Engineer: The target is an acyl carrier protein from Micrococcales: MDDGRLRETVLRVLGEVAPEVDVSDVDPGEDLREQFDLDSMDILNLAIGLFQATGVEIPEKDYRQIVTVDGCVDYLARTAGSS

The starting nanobody, numbered sequentially along its chain, is: QVQLQESGGGLVQAGGSLRLSCAAAGRTDGIPRMGWFRQAPGKEREFVGTMKISNGKTYYADSVKGRFIISRDNAKNTVYLQMNSLKPEDTAVYYCAAHYIDVSQQDFRFYWGQGTQVTVSS

In silico complex, binder last:
């Protein structure tokens, strides 16, 4: 799956986790918690939502890698490719 | 299972006010957000507003900002939507929604109520 489709999936899940977020305004390299006032529960929900969408488990030890949209895409691309 | 029960819908004159309630029951641990969506006939469901349960912080769609207020009771399992300065375009079925997280099963679900009709006559 290419990064463009992964990015679309990440943005869709982000909008489900935090419906107040305008995903068209997301800076993909900036920390989501700073951009949108998300907290640690929002990151947990993002990880679970990405698992529901992609089948890729994201353990809590890796949550630091998914605090940006780019980080989510990179994580998913790296992990899904190894299945 | 999470059950959401909306109440408070009805017919109201333009410029009027209405208060909706949404109570969550069942397995309510792990609900980080509760909020409101609406769907007018022939239109897609649209976001109205949401509240983070942990800190009470609220967020609104631009179309209702300044007119609608989300609040909660101290038990934290019930949220309200105070709708002021109502307009005919606010006419829709209003749905309560909640995220549910079951961390032990890595299960994430978005639960919906059955909807309550709000009709704003001119």
């Amino acid at each position: 799956m290419d990064d463009g489709r992964l990015r679309e999936t990440v943005l869709r899940v982000l909008g489900e986790v935090a419906p107040e977020v305008d995903v068209s305004d997301v800076d993909p390299g900036e920390d989501l918690r700073e951009q949108f006032d998300l907290d640690s529960m929002d990151i947990l929900n993002l990880a679970i939502g990405l698992f529901q969408a992609t089948g890729v488990e994201i353990p809590e030890k890796d949550y630091r890698q998914i605090v940006t949209v780019d980080g989510c895409v990179d994580y998913l691309a790296r992990t899904a490719g190894s299945s | 299972q999470v059950q959401l029960q909306e109440s408070g819908g009805g017919l109201v004159q333009a410029g009027g006010s209405l208060r909706l309630s949404c109570a969550a029951a069942g397995r309510t641990d792990g609900i980080p957000r509760m909020g409101w969506f609406r769907q007018a006939p022939g239109k897609e469901r649209e976001f109205v507003g949401t509240m983070k349960i942990s800190n009470g912080k609220t967020y609104y769609a631009d179309s209702v900002k300044g007119r609608f207020i989300i609040s909660r009771d101290n038990a934290k399992n019930t949220v309200y939507l105070q709708m002021n300065s109502l307009k005919p375009e606010d006419t829709a079925v209003y749905y309560c929604a909640a995220h549910y997280i079951d961390v032990s099963q890595q299960d994430f679900r978005f639960y919906w109520g059955q909807g309550t009709q709000v009709t704003v006559s001119s």

Analyst: All structures and binding outcomes here are computed, not measured.

Engineer: Does I101V+F110W in the binder do anything to binding at all?

Analyst: Yes, it greatly strengthens predicted binding. In CDR3, Val101 rests against target Ile48 instead of Asn45. Phe110 only grazes target Glu16, whereas Trp110, with its larger ring and NH donor, hydrogen-bonds to that backbone and covers Pro19. Either mutation may be responsible, and both enter the parent sequence.

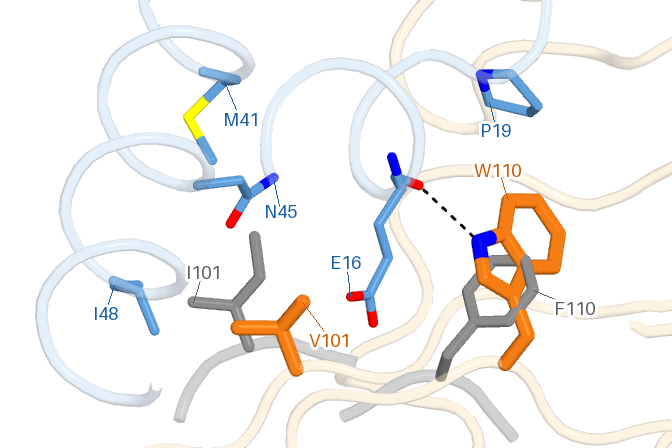
I101V+F110W, with old side chains gray, new ones orange, and target residues including Glu16, Pro19 and Ile48 blue. The close-ups each come from a single predicted structure, whose polar contacts are dashed; the discussion ignores those that don't recur across predictions.

Engineer: Will the target be bound less tightly after Y59F+V103L+Q106E+F108L?

Analyst: Yes, far less tightly in the prediction, with no reliable pose. Possible causes include removing the Tyr59 hydroxyl that bonds to target Asp37 and the Phe108 ring lying against the helix around target Ile48. The parent sequence stays.

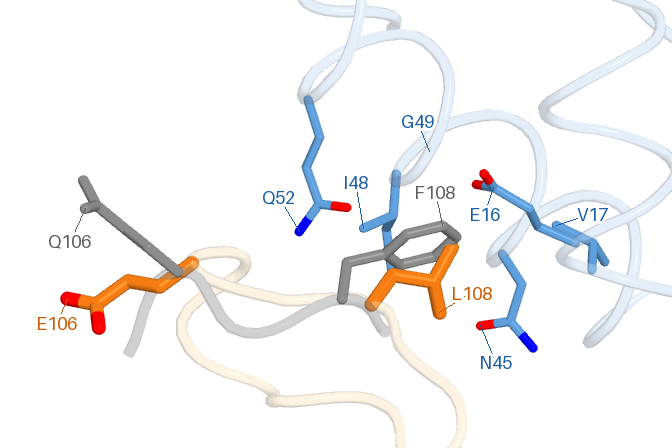
F108L+Q106E with target Asn45, Ile48 and Gln52.

Engineer: True or false: compared with the parent sequence, P32Y+H99F+Q106P+F108V changes binding very little.

Analyst: False; predicted binding improves. Tyr32 in CDR1 reaches target Asp39 and Met41. Phe99 trades histidine's hydrogen bond to target Glu16 for packing against Val17 and Asn45. Pro106 gains target Ile48 and Phe51, while the smaller Val108 retains Asn45 and Ile48. Better coverage of nonpolar surface probably helps, and all four carry forward.

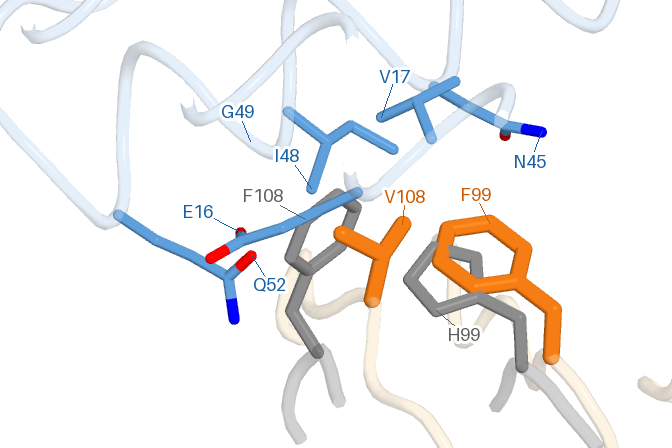
F108V+H99F with target Val17, Asn45 and Ile48.

Engineer: Describe the binding consequence of K57M+Y59P+V108S+W110Y.

Analyst: A steep predicted decline. In CDR2, Met57 and Pro59 give up a salt bridge and a hydrogen bond to target Asp37, while Ser108 loses valine's packing against target Asn45 and Ile48. Tyr110 keeps the bond to target Glu16 but loses Pro19. None is kept.

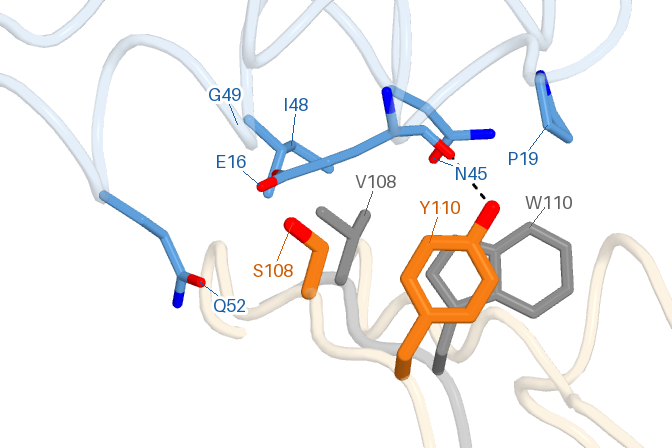
V108S+W110Y with target Glu16, Pro19 and Gln52.

Engineer: Does T50M+F99S strengthen binding?

Analyst: No, modelled binding gets much weaker. Met50 gains packing against target Pro19, but little Ser99 cannot replace the ring against target Val17 and Asn45. Binder Pro106 and Val108 also lose contacts, suggesting that Phe99 may support CDR3.

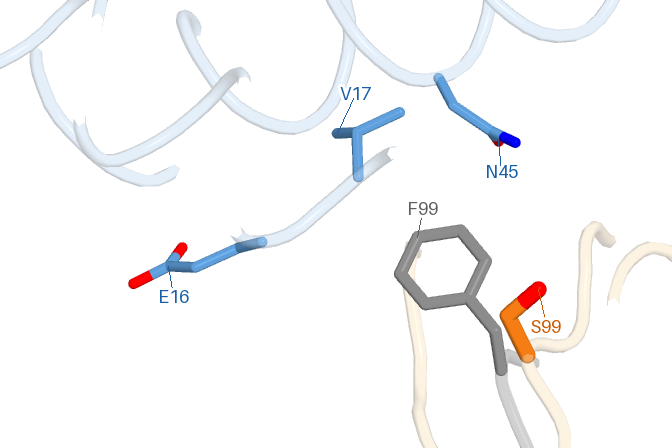
F99S with target Glu16, Val17 and Asn45.

Engineer: After T50N+K52V+Y59H+V108S, does the binder attach better than before?

Analyst: No, it is predicted to attach less well. Val52 loses lysine's salt bridges to target Asp39 and Asp42, His59 lacks the bond to target Asp37, and Ser108 sheds packing. New hydrogen bonds, including Asn50 to target Glu20 and Ser108 to target Gln52, apparently cannot compensate.

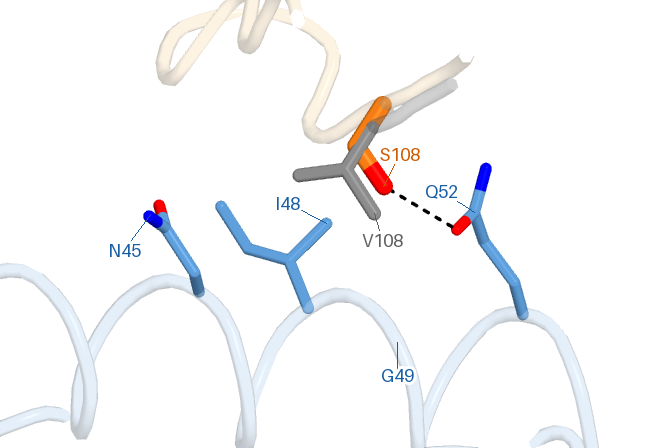
V108S with target Asn45, Ile48 and Gln52.

Engineer: Does I53L+K57R+V101T+D107S affect binding at all?

Analyst: Yes, it strengthens predicted binding. Thr101 adds a hydroxyl that bonds to target Asn45, which valine only brushes. Arg57 preserves the salt bridge to target Asp37, and position 53 still makes no lasting contact. Ser107 loses packing against target Gln52, but removing a negative charge may suit this acidic target. All four join the parent sequence.

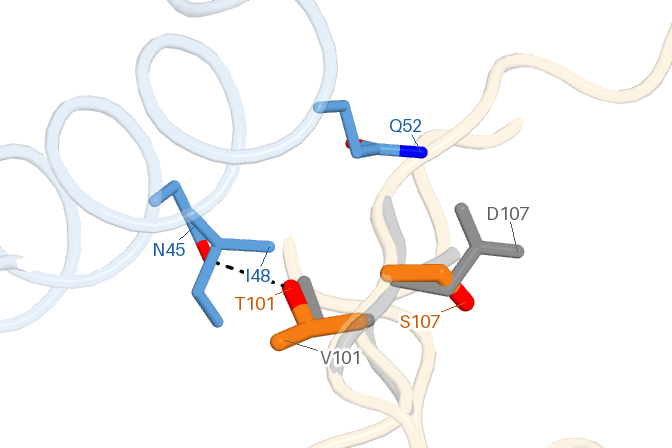
V101T+D107S with target Asn45, Ile48 and Gln52.

Engineer: Will the target be held less tightly after Y32H+K52I+T101V+P106L?

Analyst: Yes, less tightly, as modelled. Ile52 abandons the target's aspartates, and Val101 cannot hydrogen-bond through its side chain to target Asn45. His32 picks up that asparagine, and Leu106 trades target Ile48 for Glu57, but the polar losses seem to dominate.

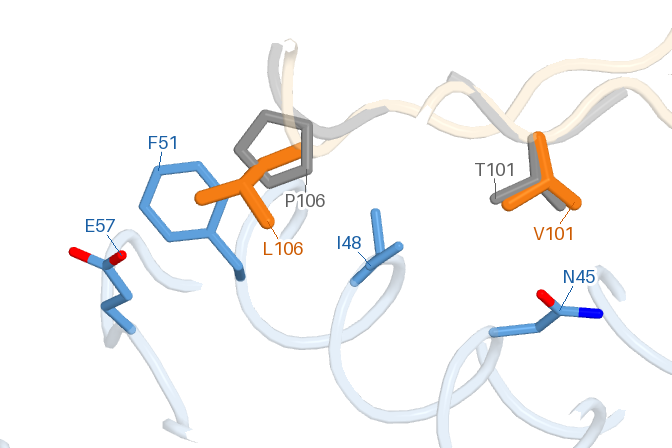
P106L+T101V with target Asn45, Phe51 and Glu57.

Engineer: True or false: Y32L+R57L changes binding very little.

Analyst: False; computed binding deteriorates. Leu32 only skims target Met41, where tyrosine's ring rests, and uncharged Leu57 loses the salt bridge to target Asp37. Binder Arg33 and Lys52 also lose their bonds to the target backbone.

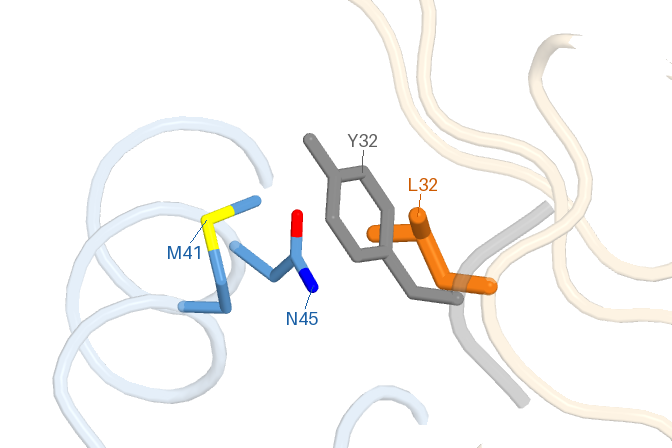
Y32L with target Met41 and Asn45.

Engineer: Sum up the binding consequence of K52I+T101V+P106M+S107T.

Analyst: A predicted decline. Met106 and Thr107 make much the same contacts as their predecessors. That points toward losing Lys52's salt bridges or Thr101's bond to target Asn45, though the effects are not separated.

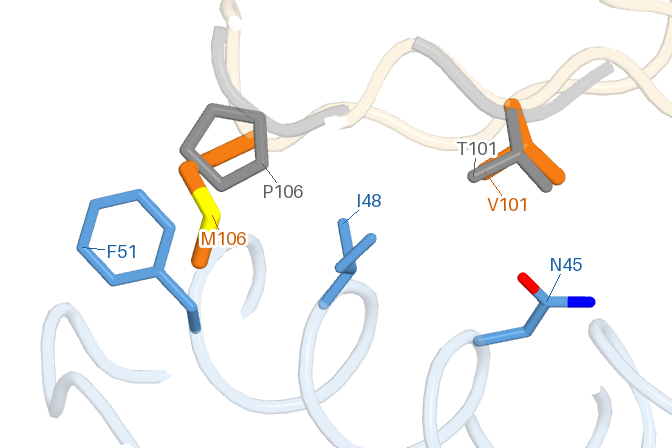
P106M+T101V with target Asn45, Ile48 and Phe51.

Engineer: Does R33I+Y59R+T101R+S107N strengthen binding?

Analyst: No, predicted binding is far weaker, and the candidate cannot be placed reliably. In the parent sequence, Arg33 bridges target Glu20 and Asp42 and bonds to the Val17 backbone, which isoleucine's side chain cannot do. The hydroxyls of binder Tyr59 and Thr101 disappear too.

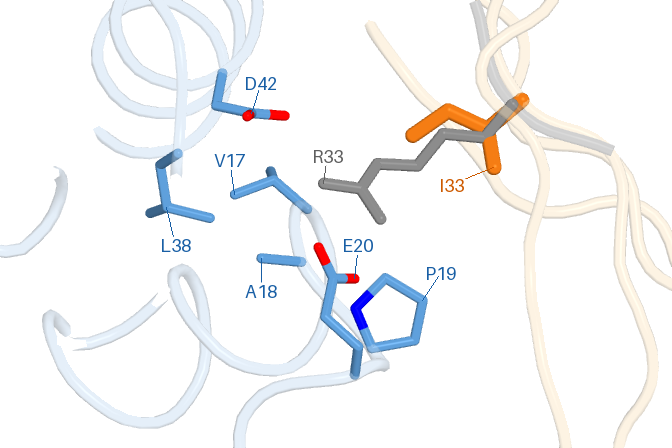
R33I with target Val17, Glu20 and Asp42.

Engineer: Does the binder attach better after Y32D+R33M+R57V+Y59R?

Analyst: No, it is expected to attach much less well. No dependable pose emerges, but removing the salt-bridging Arg33 and Arg57 while adding Asp32 plausibly spoils the charge match with the target, despite the new Arg59.

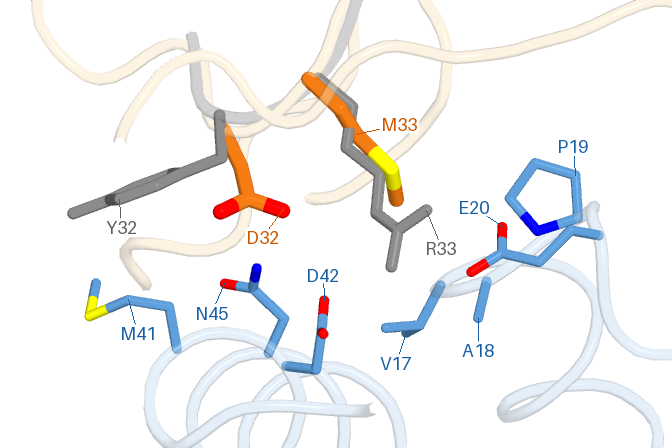
R33M+Y32D laid onto the parent sequence's pose, with target Glu20, Met41 and Asp42.

Engineer: Does N55D+Y59F+F99V+P106V do anything to binding?

Analyst: Yes, it sharply weakens predicted binding. Asp55 puts a negative charge beside target Asp39, Phe59 loses the hydrogen bond to target Asp37, and Val99 falls short of target Val17 and Asn45. Val106 preserves proline's contacts, so it seems the least likely cause.

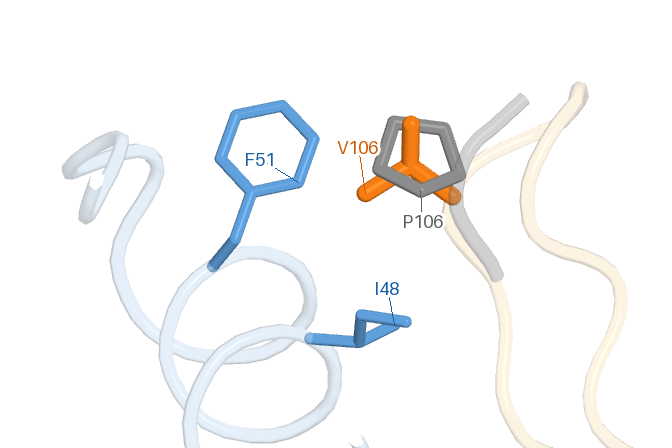
P106V with target Ile48 and Phe51.

Engineer: Will the target be bound less tightly after R33S+Y59L?

Analyst: Yes, far less tightly by prediction, with no trustworthy pose. Binder Arg33 and Tyr59 both engage target Glu20, and reach Asp42 and Asp37 respectively. Short serine and nonpolar leucine probably dismantle that network.

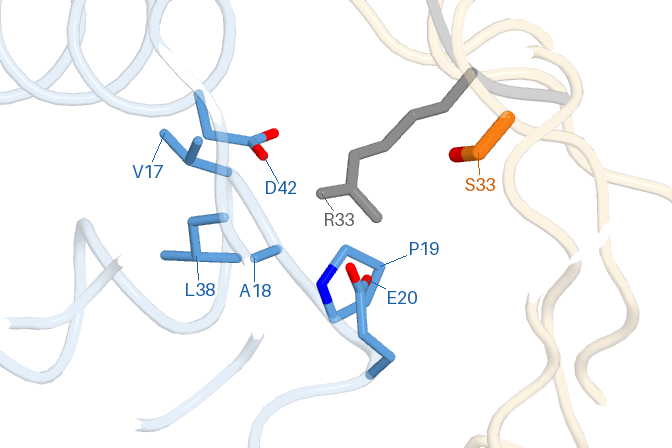
R33S with target Val17, Glu20 and Asp42.

Engineer: True or false: Y59A+F99I+T101R+S107T leaves binding nearly unchanged.

Analyst: False; modelled binding deteriorates greatly. The binder loses its rings at 59 and 99, and a long arginine replaces the compact Thr101 against target Asn45. Lost packing and crowding are plausible, but the pose is too uncertain to tell.

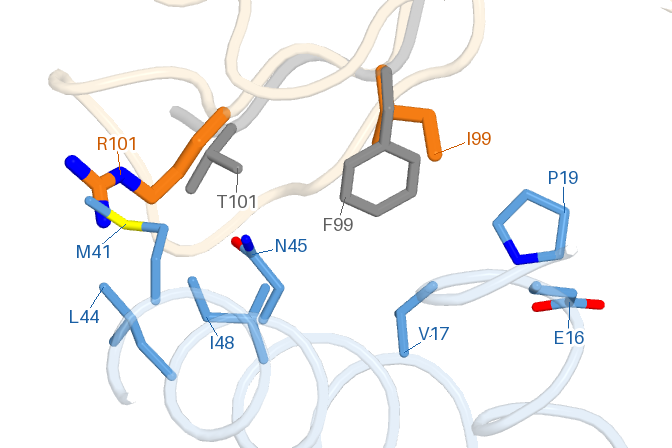
T101R+F99I with target Val17, Asn45 and Ile48.

Engineer: Briefly, what is the binding consequence of Y32R+R33I+T101P+V108I?

Analyst: A large predicted decline, without a settled pose. Arg32 does not rescue a candidate lacking Arg33, hinting that the placement of the charge matters. Pro101 also removes the hydroxyl serving target Asn45 and may distort CDR3.

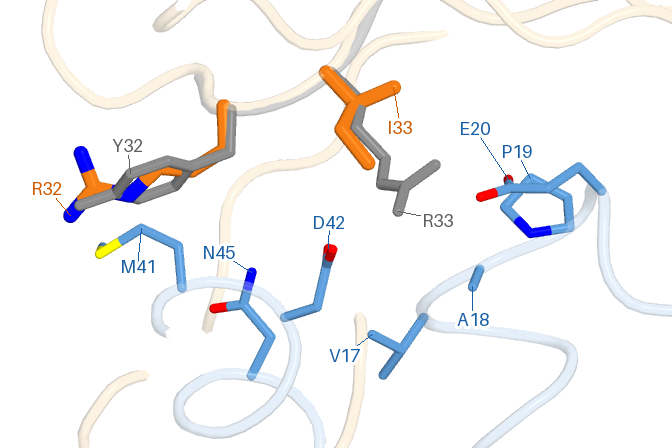
R33I+Y32R laid onto the parent sequence's pose, with target Glu20, Met41 and Asp42.

Engineer: Does K52V+F99R+P106F+V108S strengthen binding?

Analyst: No, computed binding gets much weaker. Val52 forfeits the salt bridges to target Asp39 and Asp42, and Arg99 merely grazes the surface that phenylalanine covers. These look the likelier causes, since Phe106 and Ser108 still contact target Ile48.

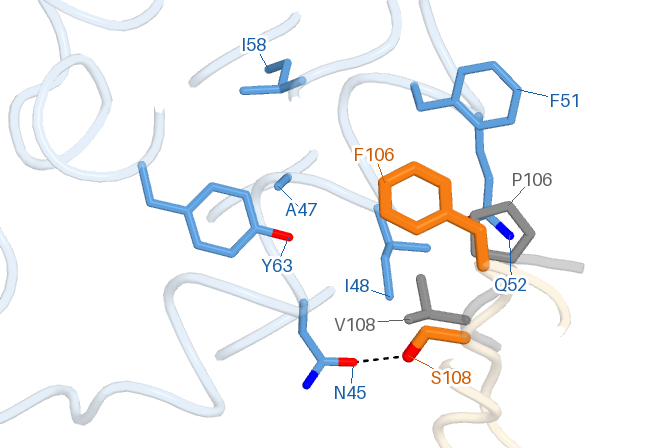
P106F+V108S with target Asn45, Ile48, Phe51 and Gln52.

Engineer: After R33K+Y59L+F99W+S107G, does the binder attach better?

Analyst: No, it is predicted to attach far less well, with no credible pose. Lys33 keeps the charge but may not span target Glu20 and Asp42 as arginine does. Losing binder Tyr59's hydroxyl, enlarging the ring at 99 or loosening CDR3 with glycine could also contribute.

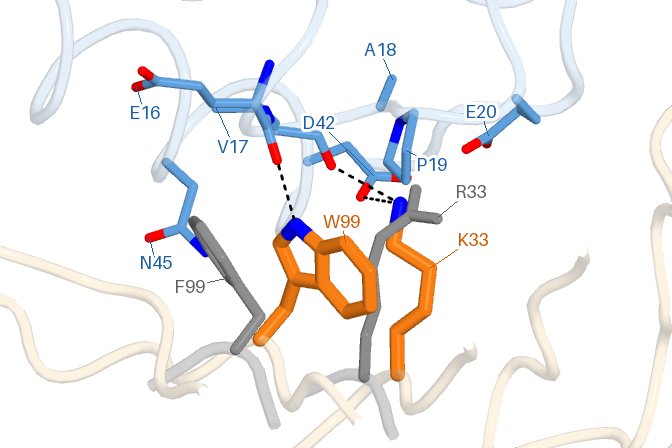
R33K+F99W with target Val17, Glu20, Asp42 and Asn45.

Engineer: Which candidate is best overall?

Analyst: The one carrying P32Y+I53L+K57R+H99F+I101T+Q106P+D107S+F108V+F110W, which is predicted to bind far better than the starting nanobody: QVQLQESGGGLVQAGGSLRLSCAAAGRTDGIYRMGWFRQAPGKEREFVGTMKLSNGRTYYADSVKGRFIISRDNAKNTVYLQMNSLKPEDTAVYYCAAFYTDVSQPSVRWYWGQGTQVTVSS

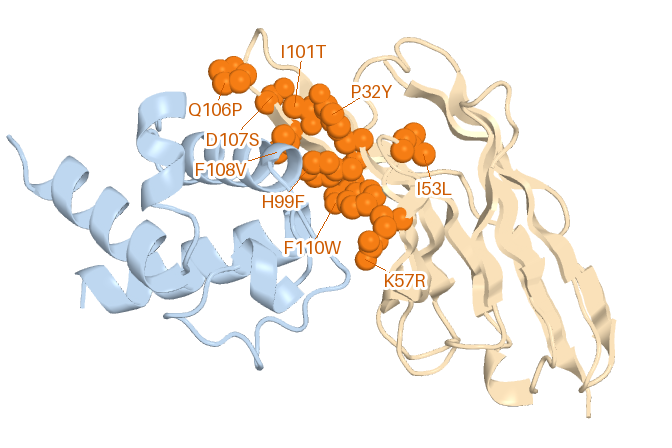
The final complex, with the target pale blue, the binder pale orange, and side chains that differ from the start as orange spheres.

Engineer: What does this target want from a binder?

Analyst: The predictions favor positive charges and hydrogen-bond donors facing target Glu20, Asp37, Asp39 and Asp42, supplied by binder Arg33, Lys52, Tyr59 and arginine or lysine at 57.

They also favor aromatic packing nearby: Tyr32 on target Met41, Phe99 on target Val17, and Trp110 with framework Phe37 and Phe47 around target Pro19. Along the target helix bearing Asn45, Ile48 and Phe51, they favor compact binder residues: Thr101 for its hydroxyl, and Pro106 and Val108 for nonpolar contact.

They disfavor removing those positive charges, replacing Tyr59 or Phe99, shrinking Val108 to serine, or adding acids beside the target's aspartates. Because every candidate combines mutations, each single-position preference remains an inference.